Editing a nanobody against a DUF2493 domain-containing protein

Target, a DUF2493 domain-containing protein from Cyanophyceae: MLSIRTGMKVAIIGSRNYAKLHLVQKMVEVLPPGCILVSGGARGVDTIAEEAARSRGLTVQVFPAEWRKYGRGAGIRRNRDIIAHADVVLAFWNGMSPGTEHSIQLAKSLGKPVQVFQ

Starting nanobody, numbered sequentially along the chain: QVQLVESGGGSVQPGGSLRLSCVVSGYSNNELVIGWFRQVPGKGLEWVSGIFQLGSVTYYADSVKGRFTISQDNAKNTVYLQMNSLKPEDTAMYYCAAQPLSSTRSREYDYWGKGTQVTVSS

The predicted pose of the binder on its target:
């Protein structure tokens, strides 16, 4: 069980093609006041979470991948920054995407609380 | 139709504990966001705590952080609020409320219980 309090940095990550985007939106809508949304700016889960957070007036911190600087490794490097920055991680995973799986495992290895939604 | 019934309110001295229950009928808890609110007479509603989808995520207001614990028993369709280290300022009518996960209405709770009174005084 994962607990979220006012002012926490909440990372929202997920599969590009995650089907239940309404669940992502609802999760962000019910976050405590003053939470900070941490996201990667990708399509799908990230974009839905960022839009919902901005509509609520929550602070949003976007960690875009720096493809020109780091090439193929940009996504992985950005994901490490997101996970390291967050207090808790909410992962919306289709059960298959390797990028989301990697981020879930990284959060666990760093001792960050993580809740997975499939 | 969804119904919410609170129980467990009462009178305690400061530092005491109470456990509130919210029994949900007419809907599965796994498809709801459920929250606790409280109201002191003459003041507006204050959000206290919430629980998302089968207890996967819980939320707390600063005013109750570290003292209150929300939990869920899905076999009984019941949400609990364990209130420890109670203070006189926790005195209020406590309501449980719910909204479906499918709801398009942001932060508006569709279903409300009738409330249970908590009184903390020496």
């Amino acid at each position: 069980m994962l607990s979220i309090r006012t002012g926490m940095k909440v990372a929202i990550i997920g599969s590009r093609n995650y089907a239940k985007l309404h669940l992502v939106q609802k999760m962000v809508e019910v976050l405590p006041p003053g939470c900070i949304l941490v996201s990667g700016g990708a399509r799908g889960v990230d974009t839905i979470a960022e839009e919902a957070a901005r509509s609520r007036g929550l602070t949003v911190q976007v960690f875009p991948a720096e493809w020109r600087k780091y090439g193929r490794g940009a996504g992985i490097r950005r994901n490490r920054d997101i996970i390291a920055h967050a207090d808790v991680v909410l992962a919306f995973w289709n059960g298959m995407s390797p990028g989301t799986e990697h981020s879930i495992q990284l959060a666990k290895s760093l001792g960050k609380p993580v809740q997975v939604f499939q | 139709q969804v119904q919410l019934v609170e129980s467990g309110g009462g009178s305690v001295q400061p530092g005491g504990s109470l456990r509130l229950s919210c029994v949900v009928s007419g809907y599965s808890n796994n498809e709801l966001v459920i929250g606790w609110f409280r109201q002191v007479p003459g003041k507006g509603l204050e959000w206290v705590s919430g629980i998302f989808q089968l207890g996967s995520v819980t939320y707390y207001a600063d005013s109750v952080k570290g003292r209150f614990t929300i939990s869920q028993d899905n076999a009984k369709n019941t949400v609990y609020l364990q209130m420890n280290s109670l203070k006189p300022e926790d005195t209020a009518m406590y309501y449980c409320a719910a909204q479906p996960l499918s709801s398009t209405r942001s932060r508006e709770y569709d279903y409300w219980g009738k409330g249970t009174q908590v009184t903390v005084s020496s």

All structures and binding outcomes here are computed predictions rather than measurements.

1. With S106G in CDR3, the nanobody is predicted to be a stronger binder than the starting design. Serine rests against target E29, whereas glycine makes a backbone hydrogen bond to K26 on the same target helix. Having no side chain probably lets the loop settle more comfortably there. This variant becomes the current lead.

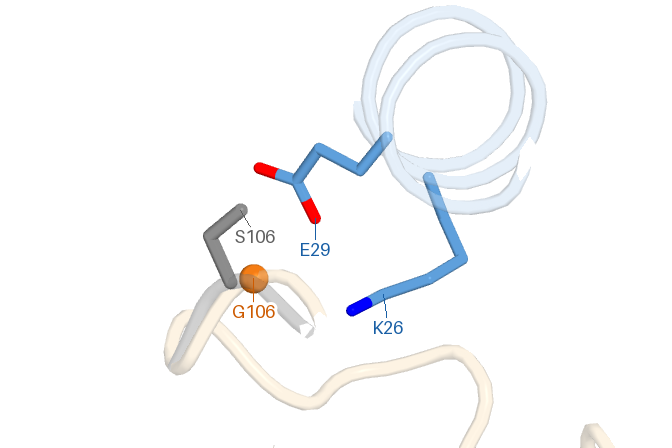
S106G beside target K26 and E29, with the old side chain in gray, the new one in orange and target residues in blue. The close-ups each come from a single predicted structure, whose polar contacts are dashed; the text goes by what most predictions agree on, which may be fewer bonds.

2. Carrying V57I and G106S, the binder is greatly impaired in predicted binding relative to the current lead. In CDR2, isoleucine keeps valine's contacts with target I4, M27 and Q115 and adds F117. Serine returns to target E29, giving up the K26 bond. The reversal plausibly contributes, but isoleucine's share is unknown. Neither edit is kept.

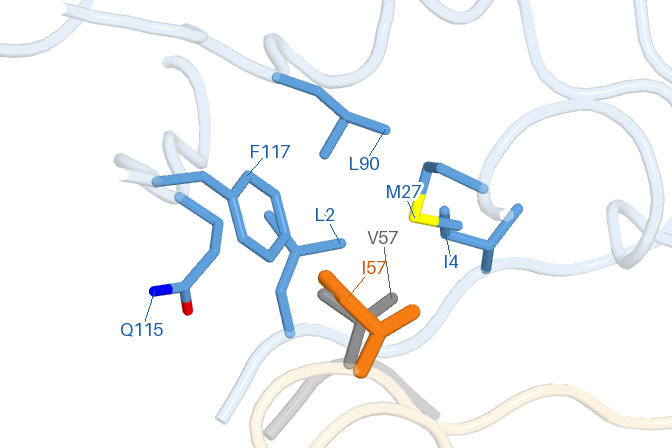
V57I among target I4, M27, Q115 and F117.

3. F52L brings a large loss in predicted affinity. This CDR2 phenylalanine spans target K26, M27 and F117, while leucine reaches only M27. A broad aromatic ring seems necessary to bridge the target's helix and neighboring strand, so F52 stays.

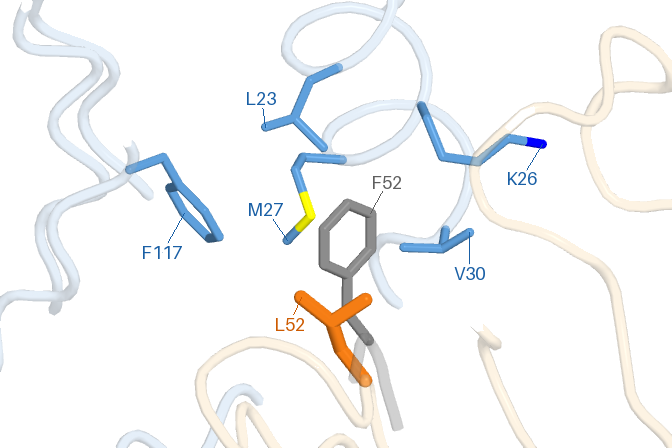
F52L with target K26, M27 and F117.

4. The variant with F52R and Q99M is predicted to bind far worse. No reliable docked arrangement emerges, so its contacts cannot be read. Arginine would bring positive charge to a greasy patch beside target K26, and methionine in CDR3 cannot replace glutamine's hydrogen bond to that lysine. Either could hurt, and both are dropped.

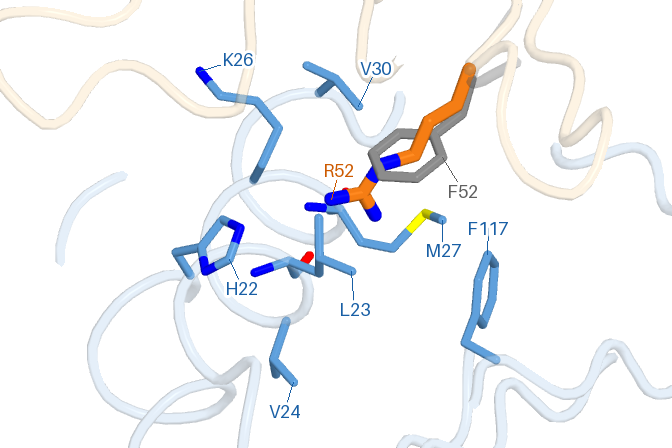
F52R, laid onto the earlier design's pose, near target K26, M27 and F117.

5. For S56T with R107S, the predicted verdict is worsened binding. In CDR2, threonine trades contact with target M1 for Q115 and a backbone bond to L2. In CDR3, arginine hydrogen-bonds to the backbone of target V30 and L31, despite the like charge of target R56 nearby; serine only grazes E29. Losing that reach may outweigh relieving the repulsion, though the edits are not separated. The current lead stands.

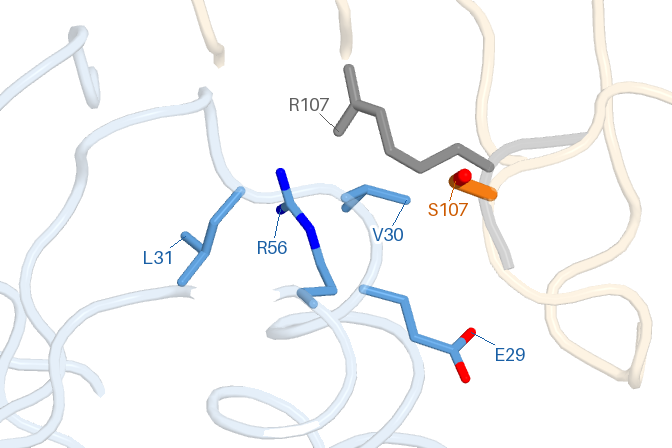
R107S near target E29, V30, L31 and R56.

6. As a variant of the current lead, G106M is a much weaker binder in the model. Methionine lies against target E29 and S55, but the backbone bond to K26 disappears, as do binder R107's bonds to target V30 and L31. A side chain here apparently displaces the loop, so glycine stays.

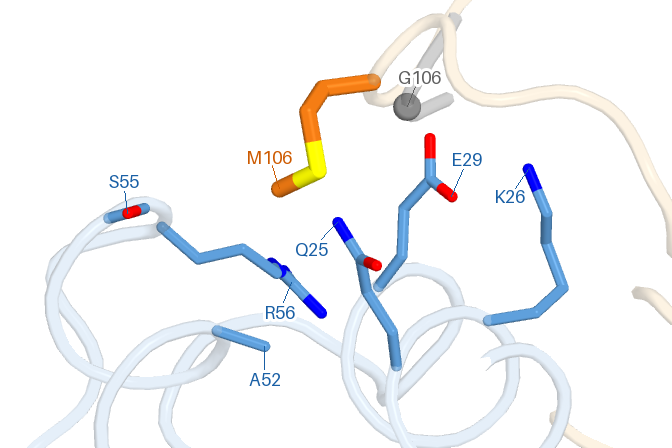
G106M with target K26, E29 and S55.

7. With Y59H and L101D, predicted binding is severely impaired, and the model finds no dependable pose. In the current lead, CDR2's Y59 covers target I4, M27, V30, L31 and P32, and CDR3's L101 touches target L23. A smaller polar ring and a carboxylate are both likely poor matches for these hydrophobic partners. Neither is adopted.

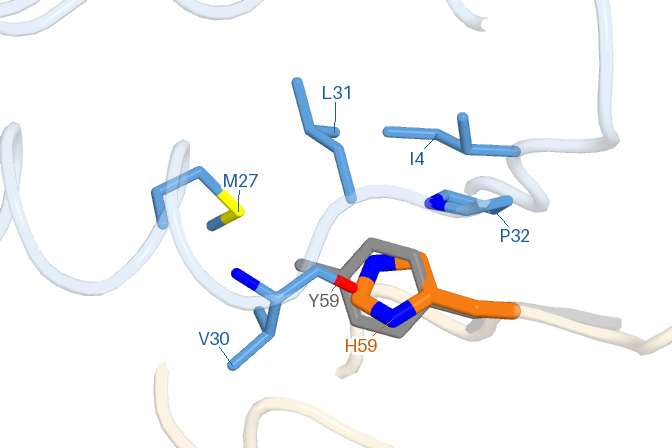
Y59H with target I4, M27, V30, L31 and P32.

8. Together, L54F and S56D in CDR2 give a loss in predicted affinity. Phenylalanine keeps leucine's contact with target L23 and adds F117, while aspartate exchanges contact with target M1 for a backbone bond to L2. These contacts do not explain the decline, and the pair is set aside.

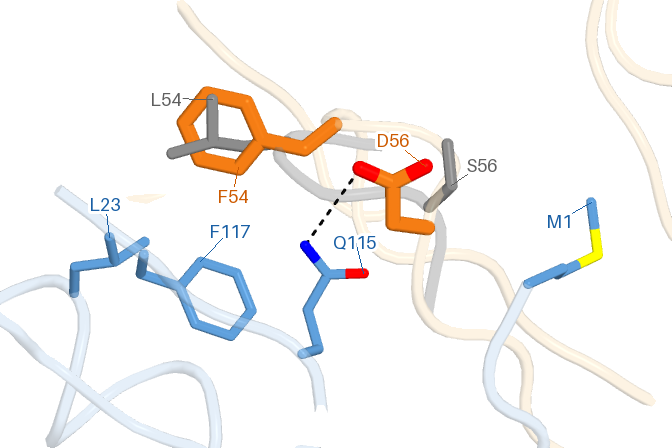
L54F and S56D near target M1, L23, Q115 and F117.

9. The variant with V33M and G106K is expected to bind much worse. In CDR1, valine touches target K26 and V30, but methionine retains only V30. Lysine leans on target E29 without forming a salt bridge, and the backbone bond to K26 is lost. This echoes round 6, although V33M may add to the damage. Both are discarded.

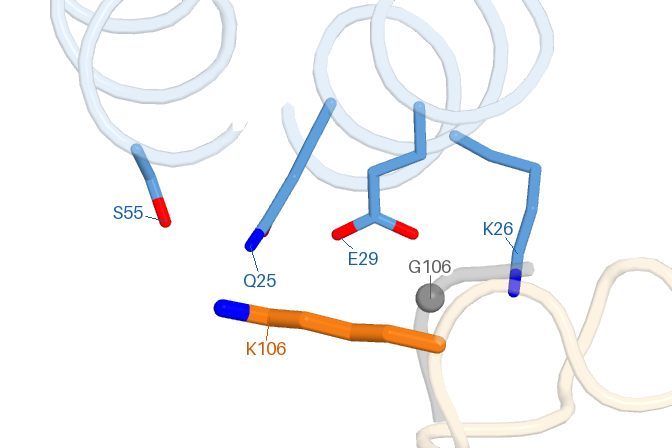
G106K beside target K26 and E29.

10. With G106Q, computed binding worsens sharply. Glutamine also meets target E29 at the expense of the K26 bond, and binder R107 again lets go of target V30 and L31. Polar and nonpolar side chains both fare badly here, suggesting that the issue is space or backbone shape. Glycine remains.

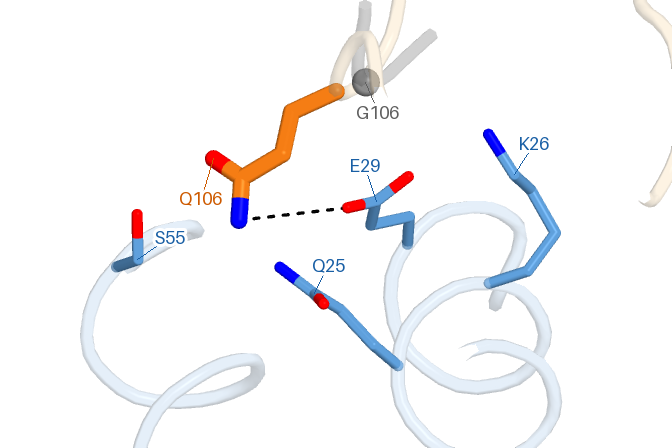
G106Q beside target K26 and E29.

11. Combining V33A and Y59R yields a far weaker predicted binder, with no trustworthy pose. Alanine would offer less surface to target K26 and V30, and arginine would place a charge on the hydrophobic patch that tyrosine covers. The blame cannot be divided, and the current lead is retained.

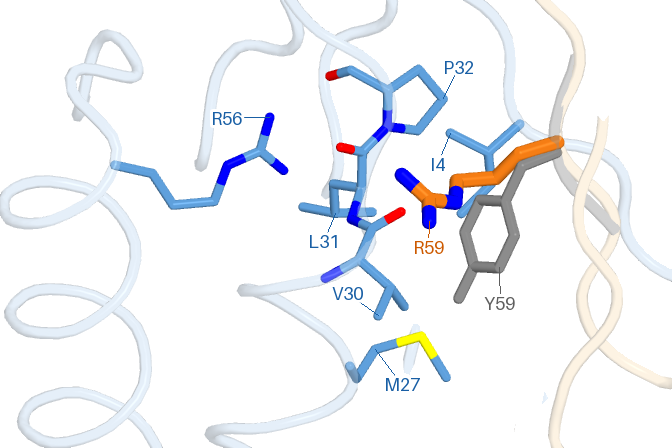
Y59R, laid onto the earlier design's pose, near target I4, M27, V30, L31 and P32.

12. Carrying Y59A and Q99D, the binder is heavily impaired in predicted binding. Alanine still touches target V30 and P32 but no longer reaches I4, M27 or L31. Aspartate forms a salt bridge with target K26, yet also sits near the negative E29. Lost hydrophobic cover and charge repulsion may each outweigh the new bridge. Neither edit carries forward.

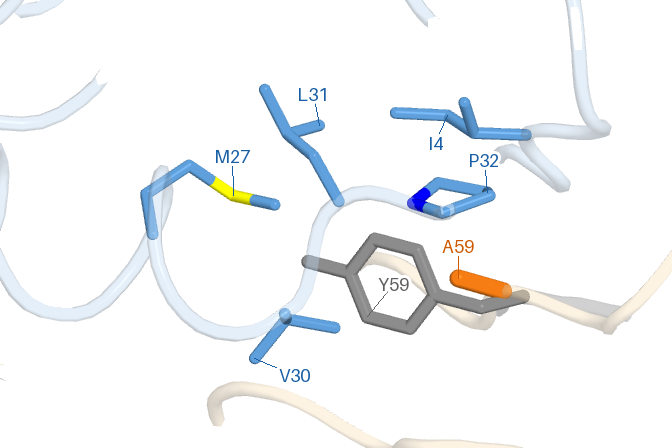
Y59A with target I4, M27, V30, L31 and P32.

13. S28T with S102T produces a gain in predicted affinity. Position 28 in CDR1 has no lasting target contact before or after. In CDR3, T102 just brushes target H22, and framework Y60 gains contact with target S3. Such small changes do not clearly explain the gain, and neither edit can be credited alone. Both join S106G in the current lead.

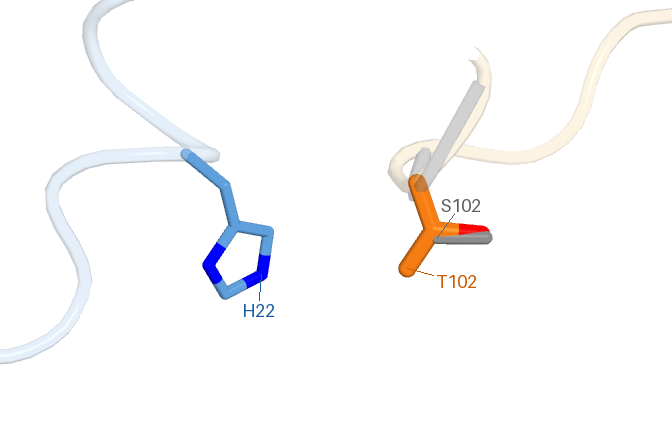
S102T near target H22.

14. The V57P variant is predicted to bind far worse. Proline keeps target I4, M27 and F117 and swaps Q115 for L2, while binder L54 loses target L23 and F117. Its rigid ring may distort CDR2 just where the next residue, binder T58, pairs with a target strand. Valine stays.

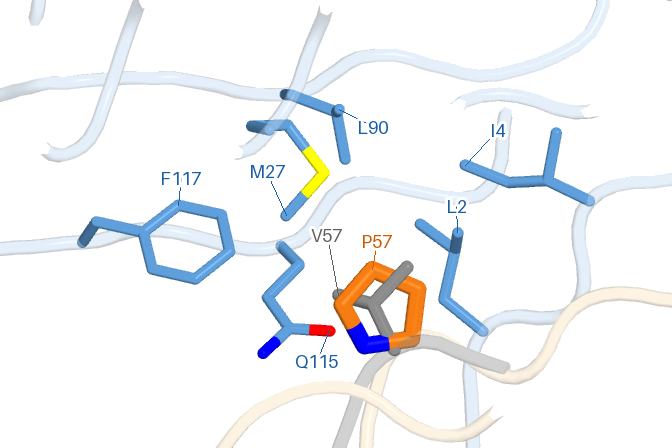
V57P among target L2, I4, M27, Q115 and F117.

15. For L54F with S103A, predicted binding is greatly worsened. Phenylalanine touches target L23 and F117, which leucine already does in the current lead. In CDR3, serine's backbone bond to target K26 gives way to a faint alanine contact. That lost bond may matter, but L54F also appears in round 8's decline, so either could be responsible. Both are rejected.

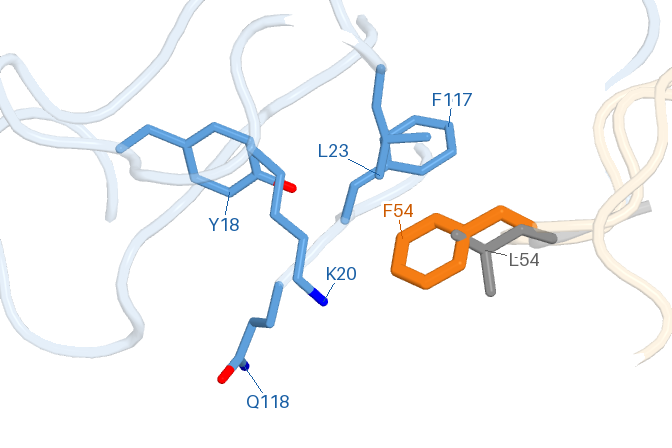
L54F beside target L23 and F117.

16. Q99S is modelled as about as effective a binder as the current lead. Serine preserves the hydrogen bond to target K26 without glutamine's packing, suggesting that a neutral polar partner suffices. Binder G106 loses its own K26 bond at no evident cost, so glycine's advantage probably goes beyond that bond. The current lead keeps Q99.

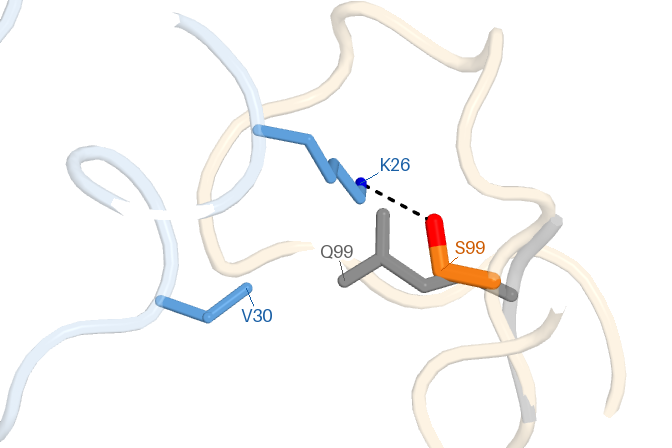
Q99S with target K26 and V30.

17. With S56D and T58S, predicted binding is essentially unchanged. Aspartate touches target M1 as serine does. S58 retains threonine's backbone pairing with target L2 and I4, and hydrogen-bonds to S3 instead of packing against it. Because the pairing uses main-chain atoms, it plausibly tolerates this small change. The pair is not carried forward.

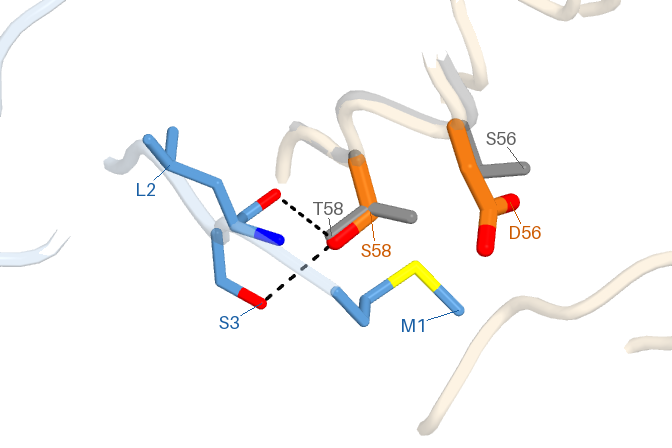
T58S and S56D along target M1, L2 and S3.

18. V57A causes a large loss in predicted affinity. Valine nestles among target I4, M27, Q115 and F117, whereas alanine only skims L2 and M27. It probably leaves this mostly hydrophobic hollow underfilled, so valine is retained.

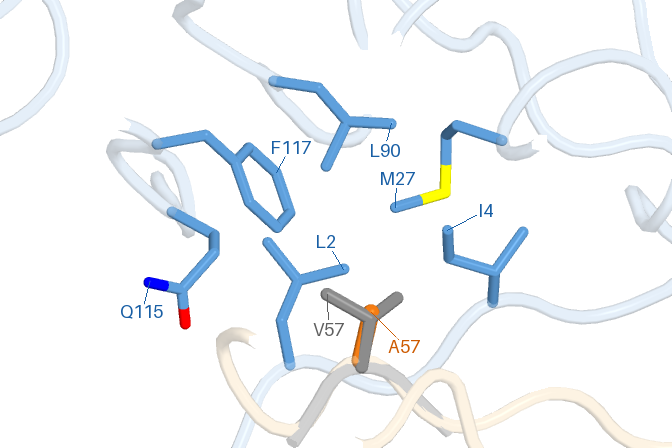
V57A among target L2, I4, M27, Q115 and F117.

The best design overall is the lead from round 13, carrying S28T, S102T and S106G. It has a confidently modelled interface and is predicted to bind far better than the starting nanobody.

Final sequence: QVQLVESGGGSVQPGGSLRLSCVVSGYTNNELVIGWFRQVPGKGLEWVSGIFQLGSVTYYADSVKGRFTISQDNAKNTVYLQMNSLKPEDTAMYYCAAQPLTSTRGREYDYWGKGTQVTVSS

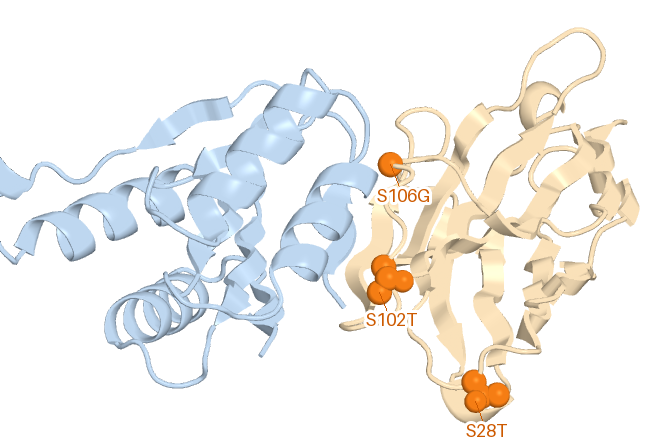
The whole final complex, with the target in pale blue, the binder in pale orange and side chains that differ from the start as orange spheres.

The predictions favor a binder that pairs its backbone with the target's first strand and covers the adjoining hydrophobic surface. Binder T58 and Y60 supply the pairing, with target L2 and I4. The best-supported side-chain preferences are an aromatic F52 across target K26, M27 and F117, and a compact, branched V57 against target I4, M27, Q115 and F117. Binder Y59 and V33 are also worth preserving around target V30, though they are only ever changed alongside other positions.

Along the target helix, the predictions favor glycine at binder position 106 and neutral hydrogen-bond partners for target K26, such as glutamine or serine at position 99 and the backbone of S103. Threonines at binder positions 28 and 102 are favored as a pair, while positions 56 and 58 tolerate aspartate and serine together.

The changes to avoid are any of the tested side chains at binder position 106, leucine at 52, and alanine or proline at 57. Charges on the hydrophobic face and phenylalanine at binder position 54 also look unfavorable, although that evidence comes only from combined edits.